User: The target is a 4Fe-4S ferredoxin-type domain-containing protein from Bacillota.

Target sequence: MSHVICDKERCTGCLACVVACLEEHHEVLGDAPLSPRIHEKRTSPRTGMVCYTTRSCLHCADAPCLSACPAGALVRDELGFVLPVRENCVGCRRCAQACPHGVPRFDGEGKLVKCDGCADRVARGLEPACVRVCAAGALRLSD

Starting minibinder: SILRRHKRLIKLGLKLIAKAKILTPEQIEEIKREIDNAKTIEEIAKVHRNNAEYFYKISKYLQ

Structure prediction before any mutation:
Amino acid sequence: MSHVICDKERCTGCLACVVACLEEHHEVLGDAPLSPRIHEKRTSPRTGMVCYTTRSCLHCADAPCLSACPAGALVRDELGFVLPVRENCVGCRRCAQACPHGVPRFDGEGKLVKCDGCADRVARGLEPACVRVCAAGALRLSD
Amino acid sequence: SILRRHKRLIKLGLKLIAKAKILTPEQIEEIKREIDNAKTIEEIAKVHRNNAEYFYKISKYLQ
């Protein structure tokens, strides 16, 4: 399924994509902001070289999180994106337990926060918000 | 332009951490100056490398 991939060879660790994702989907200046896009720092054990990447939901075809949710808080759209439905989330965290990638996280209200693929933007023929702002050219929406 | 949008998002992130008091006002203003003075993507990348520990703290706040 389509999802955003990051070329760690190009990523500079600037966090613009992390903030853009937050701005697109949430109140940026709210209490305890939590971006759906995840920043990672990796240090090579062999060379000591530091690399940065960001990642988000892979929108897996089998979607273990979707199968695990008892409350209808995750749905798949026509483009194949797995969408969170906040009003249905009961905070049980079963989706996080099921995801092998550590993607689902929970905000200060205990509600699921997860990348939705920027489905509304993609349906309009636009790039995901994170891809749109990446000056390093590290991000793309895959098929 | 992509550079202008990129700078706006970085500065918005700095505003978030100012609210949370993760960096001092002096640290934030210096990073903003470095971002504003950068003319190219490579100069922006240099700002991030020079301030990597602060950007890592920002990332943990947003996670």

Reply: All structures and binding effects discussed here are predicted, not measured.

User: The first mutant is L9D. In the binder's first helix, Leu9 rests against target Ala16, Val19, Ala20 and Val133. What happens?

Reply: Predicted binding is far weaker, so the start remains the incumbent. No reliable bound arrangement emerges. Burying a charged carboxylate among these nonpolar side chains probably costs too much.

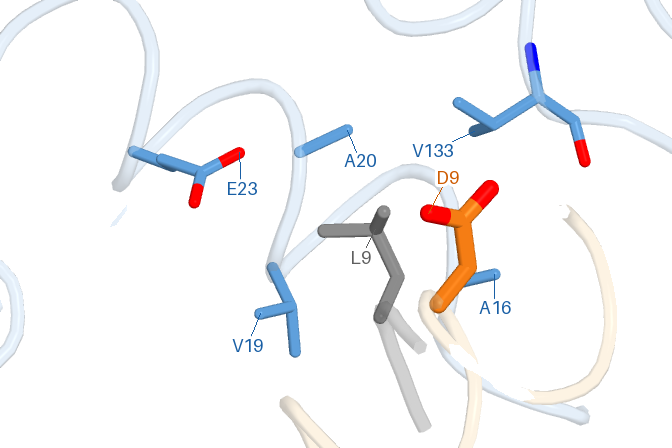
L9D laid onto the earlier pose, with the old side chain gray, the new one orange, and target residues including Ala16, Val19 and Val133 blue. Only one of the repeated predictions is pictured each time, with dashes for its possible hydrogen bonds; the description keeps to bonds found in a majority of the models.

User: What about K19Q? Binder Lys19, further along that helix, hydrogen-bonds to the backbone of target Leu29.

Reply: Predicted binding is about the same, and the swap is not kept. Gln19 finds no lasting partner, while binder Gln63 picks up target Ile38. The lysine's bond appears dispensable.

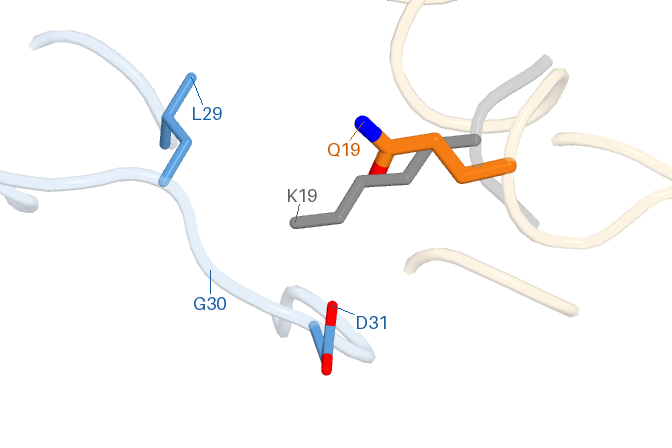
K19Q beside target Leu29, Gly30 and Asp31.

User: In the binder's third helix, His48 touches target Cys14. How does H48Y fare?

Reply: It is predicted to bind worse. Tyrosine still meets Cys14, and binder Gln63 adds target Ile38, so the contacts don't explain the drop. The larger ring may fit less comfortably.

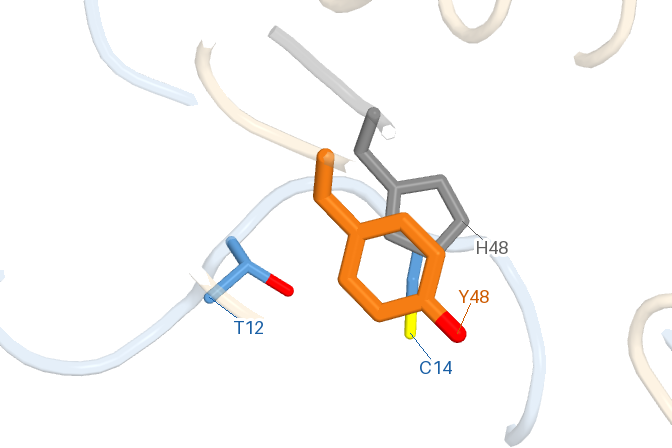
H48Y near target Thr12 and Cys14.

User: And H6I? His6, in the binder's first helix, lies against target Cys14, Ala16 and Ala135 and hydrogen-bonds to the Val133 backbone.

Reply: This mutant is inferior by the score. Isoleucine keeps Ala16 and Ala135 but loses Cys14 and the hydrogen bond, which its side chain cannot form. Those losses likely outweigh new contacts at the binder's ends.

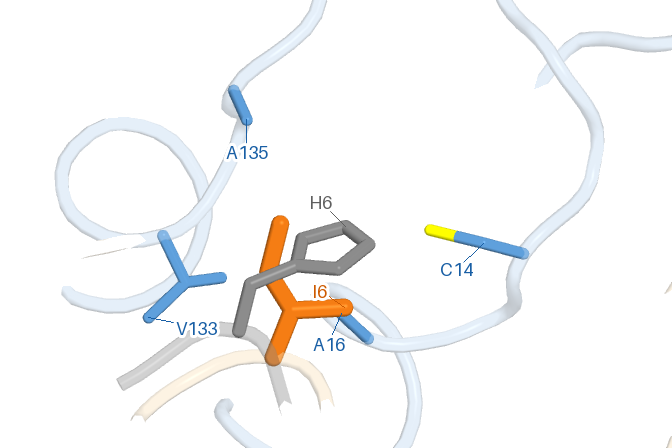
H6I among target Cys14, Ala16, Val133 and Ala135.

User: Ser59, in the binder's third helix, touches target Leu15 and His39 and hydrogen-bonds to the latter. What does S59H do?

Reply: It is predicted to bind far worse, and the binder cannot be placed with confidence. Serine offers a hydrogen bond in very little space, and a ring probably overfills the site.

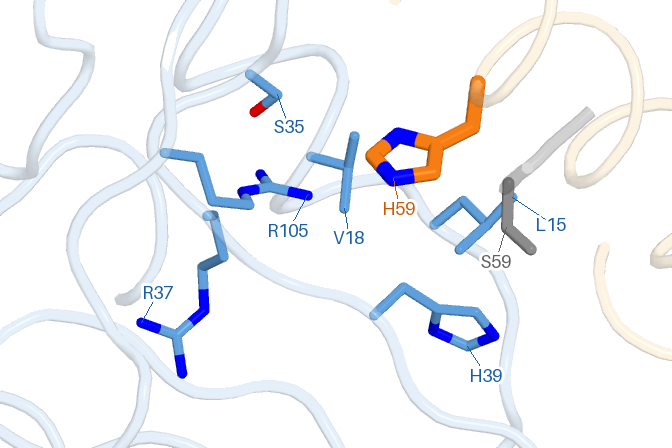
S59H with target Leu15, Val18 and His39.

User: Q63W changes the binder's C-terminal residue, which only grazes target Leu34, Ile38, His39 and Arg105. What follows?

Reply: Predicted binding is much weaker. Tryptophan lies against Ile38 and Arg105, with a backbone hydrogen bond to Arg105. These contacts leave the loss unexplained, a reminder that touching more of the target need not help.

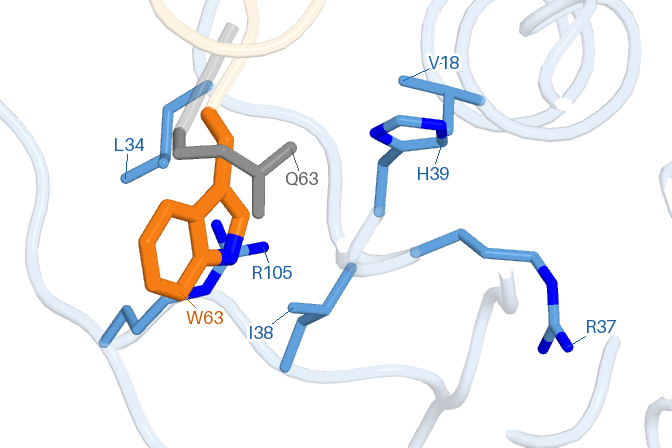
Q63W near target Ile38, His39 and Arg105.

User: How about A52L? Ala52, in the binder's third helix, just brushes the target's Tyr52.

Reply: By the score it is far inferior, with no dependable model of the complex. Although alanine makes little contact, the gap it faces may be too narrow for leucine.

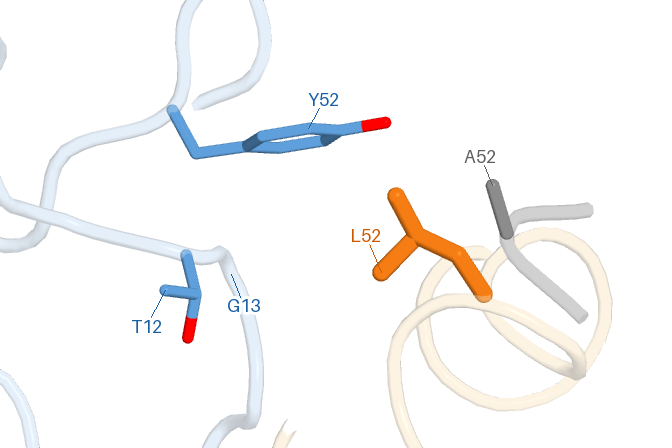
A52L facing target Thr12, Gly13 and Tyr52.

User: Back at binder His48, against target Cys14, what does H48Q give?

Reply: Predicted binding is essentially unchanged, so histidine stays. Glutamine trades Cys14 for target Gly13 and Tyr52, suggesting that another polar side chain of modest size can serve here.

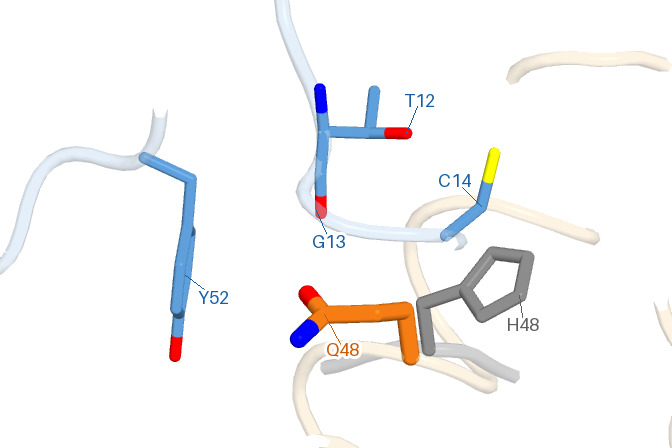
H48Q among target Thr12, Gly13, Cys14 and Tyr52.

User: Ile2, at the start of the binder's first helix, touches target Ala135. What about I2P?

Reply: The mutant is level with the incumbent by the score and is not carried forward. Proline has no consistent target contact, though binder Gln63 gains target Ile38. A helix's first turn often accommodates proline, which may explain the tolerance.

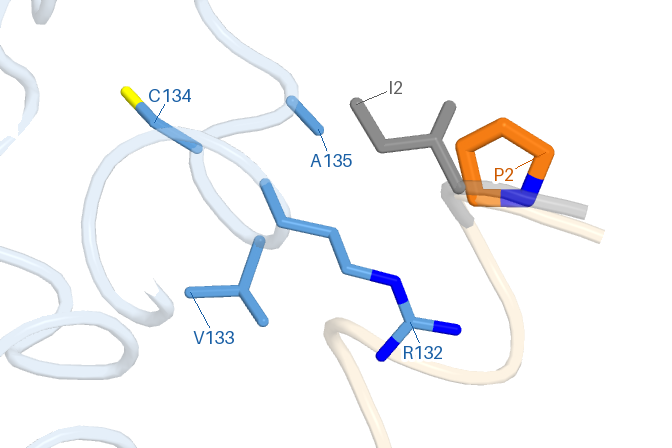
I2P near target Val133, Cys134 and Ala135.

User: What if binder His48, the neighbor of target Cys14, gets the swap H48W?

Reply: Predicted binding is far weaker. Tryptophan spreads over target Cys14, Leu15 and Ala16. Some contacts form elsewhere, but binder His6 loses Cys14 and Ala16, and binder Ile2 loses target Ala135. With glutamine tolerated and tyrosine unfavorable, bulk here seems to disturb the fit.

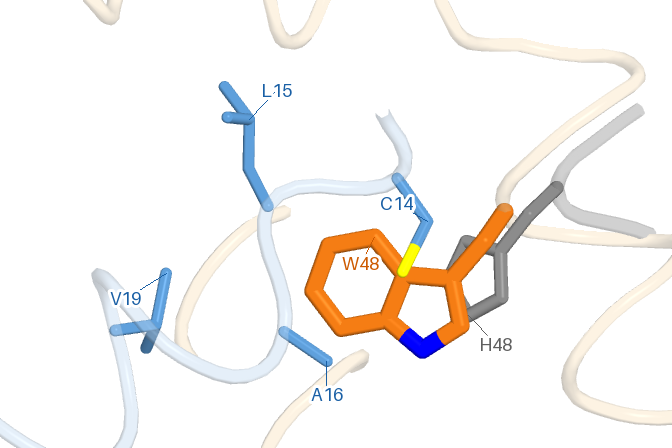
H48W with target Cys14, Leu15 and Ala16, the old binder laid onto the new pose.

User: L9Y replaces the binder leucine on target Ala16, Val19, Ala20 and Val133. How does it compare?

Reply: It is predicted to bind better and becomes the incumbent. Tyrosine keeps those partners and also reaches target Glu23, forming a hydrogen bond. Binder Gln63 gains one to the target's Arg37 backbone. Unlike aspartate, tyrosine can cover the nonpolar patch while placing a polar tip at its edge, the likely advantage.

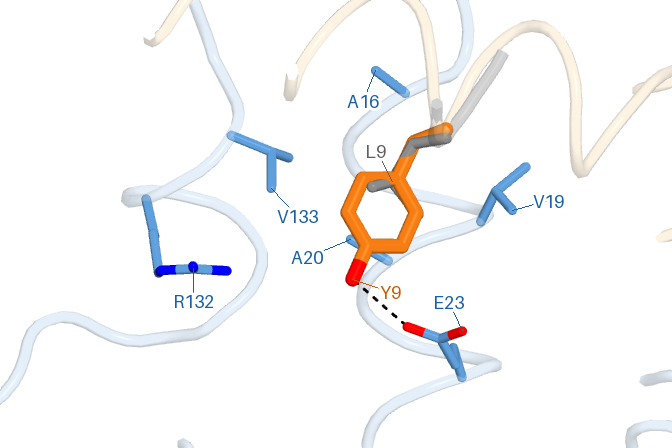
L9Y against target Ala16, Val19, Ala20, Glu23 and Val133.

User: With Tyr9 in place, Ile10 in the binder's first helix touches target Cys14. What does I10M do?

Reply: It is inferior to the incumbent by the score. Methionine also meets Cys14, and binder His48 gains target Thr12, so the contacts offer no clear cause. A longer, more flexible chain may suit this spot less well.

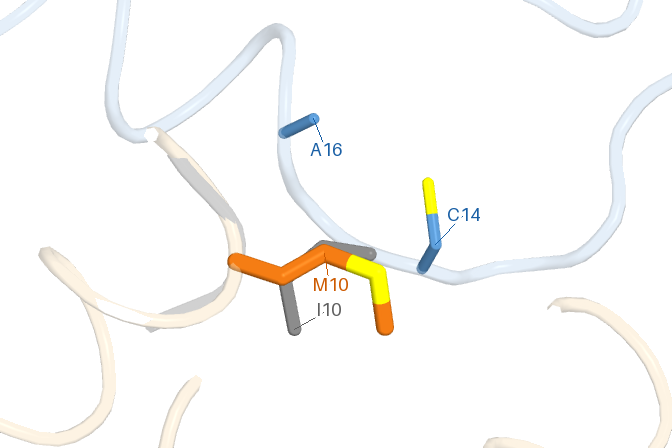
I10M beside target Cys14 and Ala16.

User: And F55W? Phe55, in the binder's third helix, leans on target Leu15.

Reply: Predicted binding is weaker. Tryptophan only skims target Cys14, Leu15 and Tyr52, and binder Ile58 and Ser59 both lose Leu15. Despite added contacts with target His39, the larger ring seems to loosen the packing around Leu15.

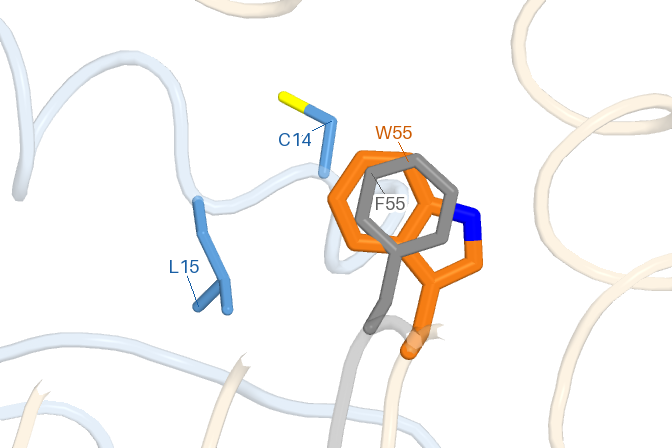
F55W next to target Cys14 and Leu15.

User: How does I10V fare, where binder Ile10 meets target Cys14?

Reply: Predicted binding is stronger, so the incumbent now carries L9Y/I10V. Valine sits against target Ala16. Binder His48 gains packing and a hydrogen bond with target Thr12, and binder Ile2 reaches target Val133, while binder His6 and Ala45 give up some contacts. The smaller side chain may let the helices settle into a better fit.

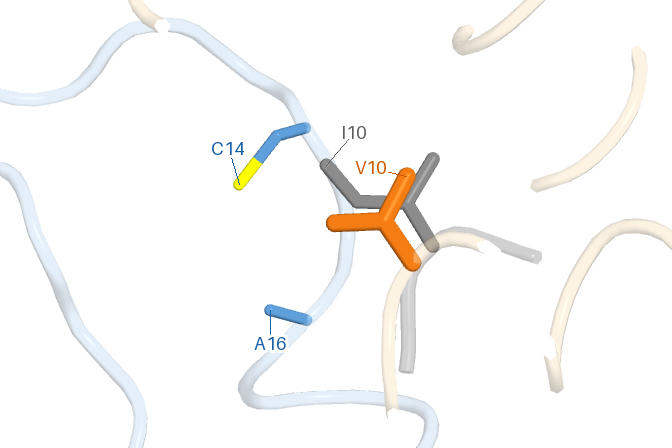
I10V beside target Cys14 and Ala16.

User: Binder Phe55 now touches both Cys14 and Leu15 of the target. What about F55I?

Reply: This mutant is predicted to bind worse. Isoleucine retains both and adds target Gly13, but binder His48 loses its bond to target Thr12. Taken with tryptophan, this suggests that phenylalanine's size and flat shape suit the site.

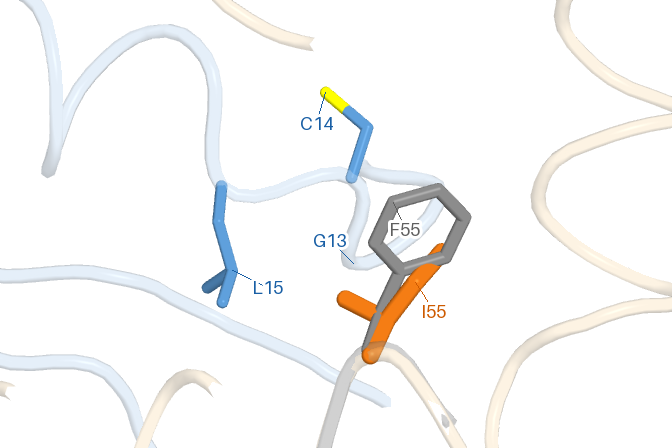
F55I near target Gly13, Cys14 and Leu15.

User: What happens with V10L, given that binder Val10 rests on target Ala16?

Reply: It is far inferior by the score. Leucine touches target Cys14 and Ala16, but binder His48 lets go of target Thr12, and binder Ala52 of target Tyr52. Its size and branching may push the third helix away, consistent with valine outranking the larger residues here.

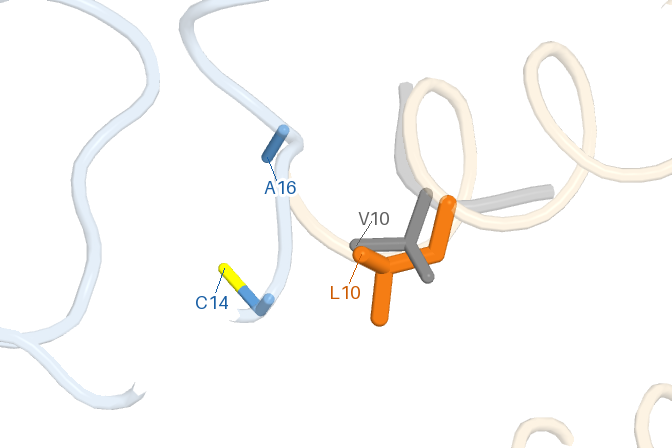
V10L beside target Cys14 and Ala16.

User: In the incumbent, binder Ile2 lies against target Val133. What does I2M give?

Reply: The mutant is superior by the score and takes over as incumbent. Methionine spans target Val133 and Ala135. Target Cys14 gains binder Val10 but loses binder His6, and binder His48 no longer hydrogen-bonds to target Thr12, so that bond seems inessential. Methionine's longer reach plausibly accounts for the gain.

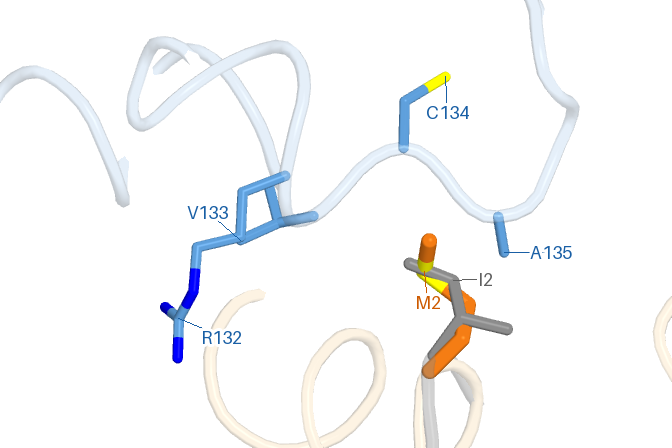
I2M near target Arg132, Val133 and Ala135.

User: Which design comes out best overall?

Reply: L9Y/I10V/I2M, which is predicted to bind far better than the start and has a confidently modelled interface.

Its sequence: SMLRRHKRYVKLGLKLIAKAKILTPEQIEEIKREIDNAKTIEEIAKVHRNNAEYFYKISKYLQ

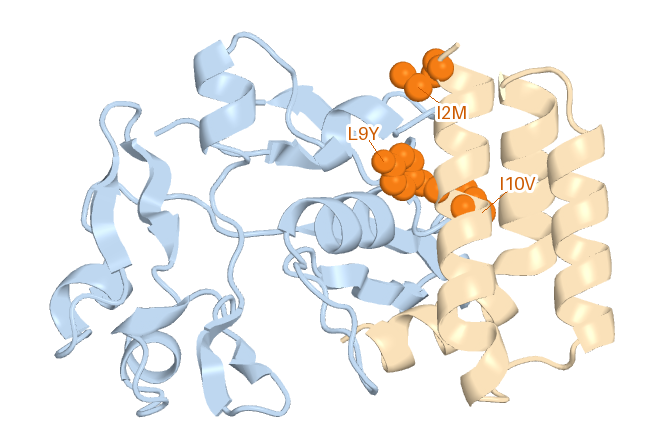
The whole final complex, target pale blue and binder pale orange, with the I2M/L9Y/I10V side chains as orange spheres.

User: What does this target want from a binder?

Reply: On the binder's first helix, the predictions favor Tyr9 covering target Ala16, Val19, Ala20 and Val133 while hydrogen-bonding to Glu23. They also favor a compact valine at binder position 10, a long nonpolar methionine at 2, and a histidine at 6 that bonds to the target backbone.

On the third helix, they favor a moderately sized polar residue at 48, small residues at 52 and 59, and phenylalanine at 55 against target Cys14 and Leu15. The model also pairs binder Arg8 and Glu53 with target Glu23 and Lys41 in salt bridges, and sets binder Leu62 on target Val18 and Pro33, though no swap tests these.

The predictions disfavor negative charge at binder position 9, isoleucine at 6 or 55, and extra bulk at 10, 48, 52, 55, 59 or 63. Among these swaps, a longer reach is rewarded only at 2 and 9.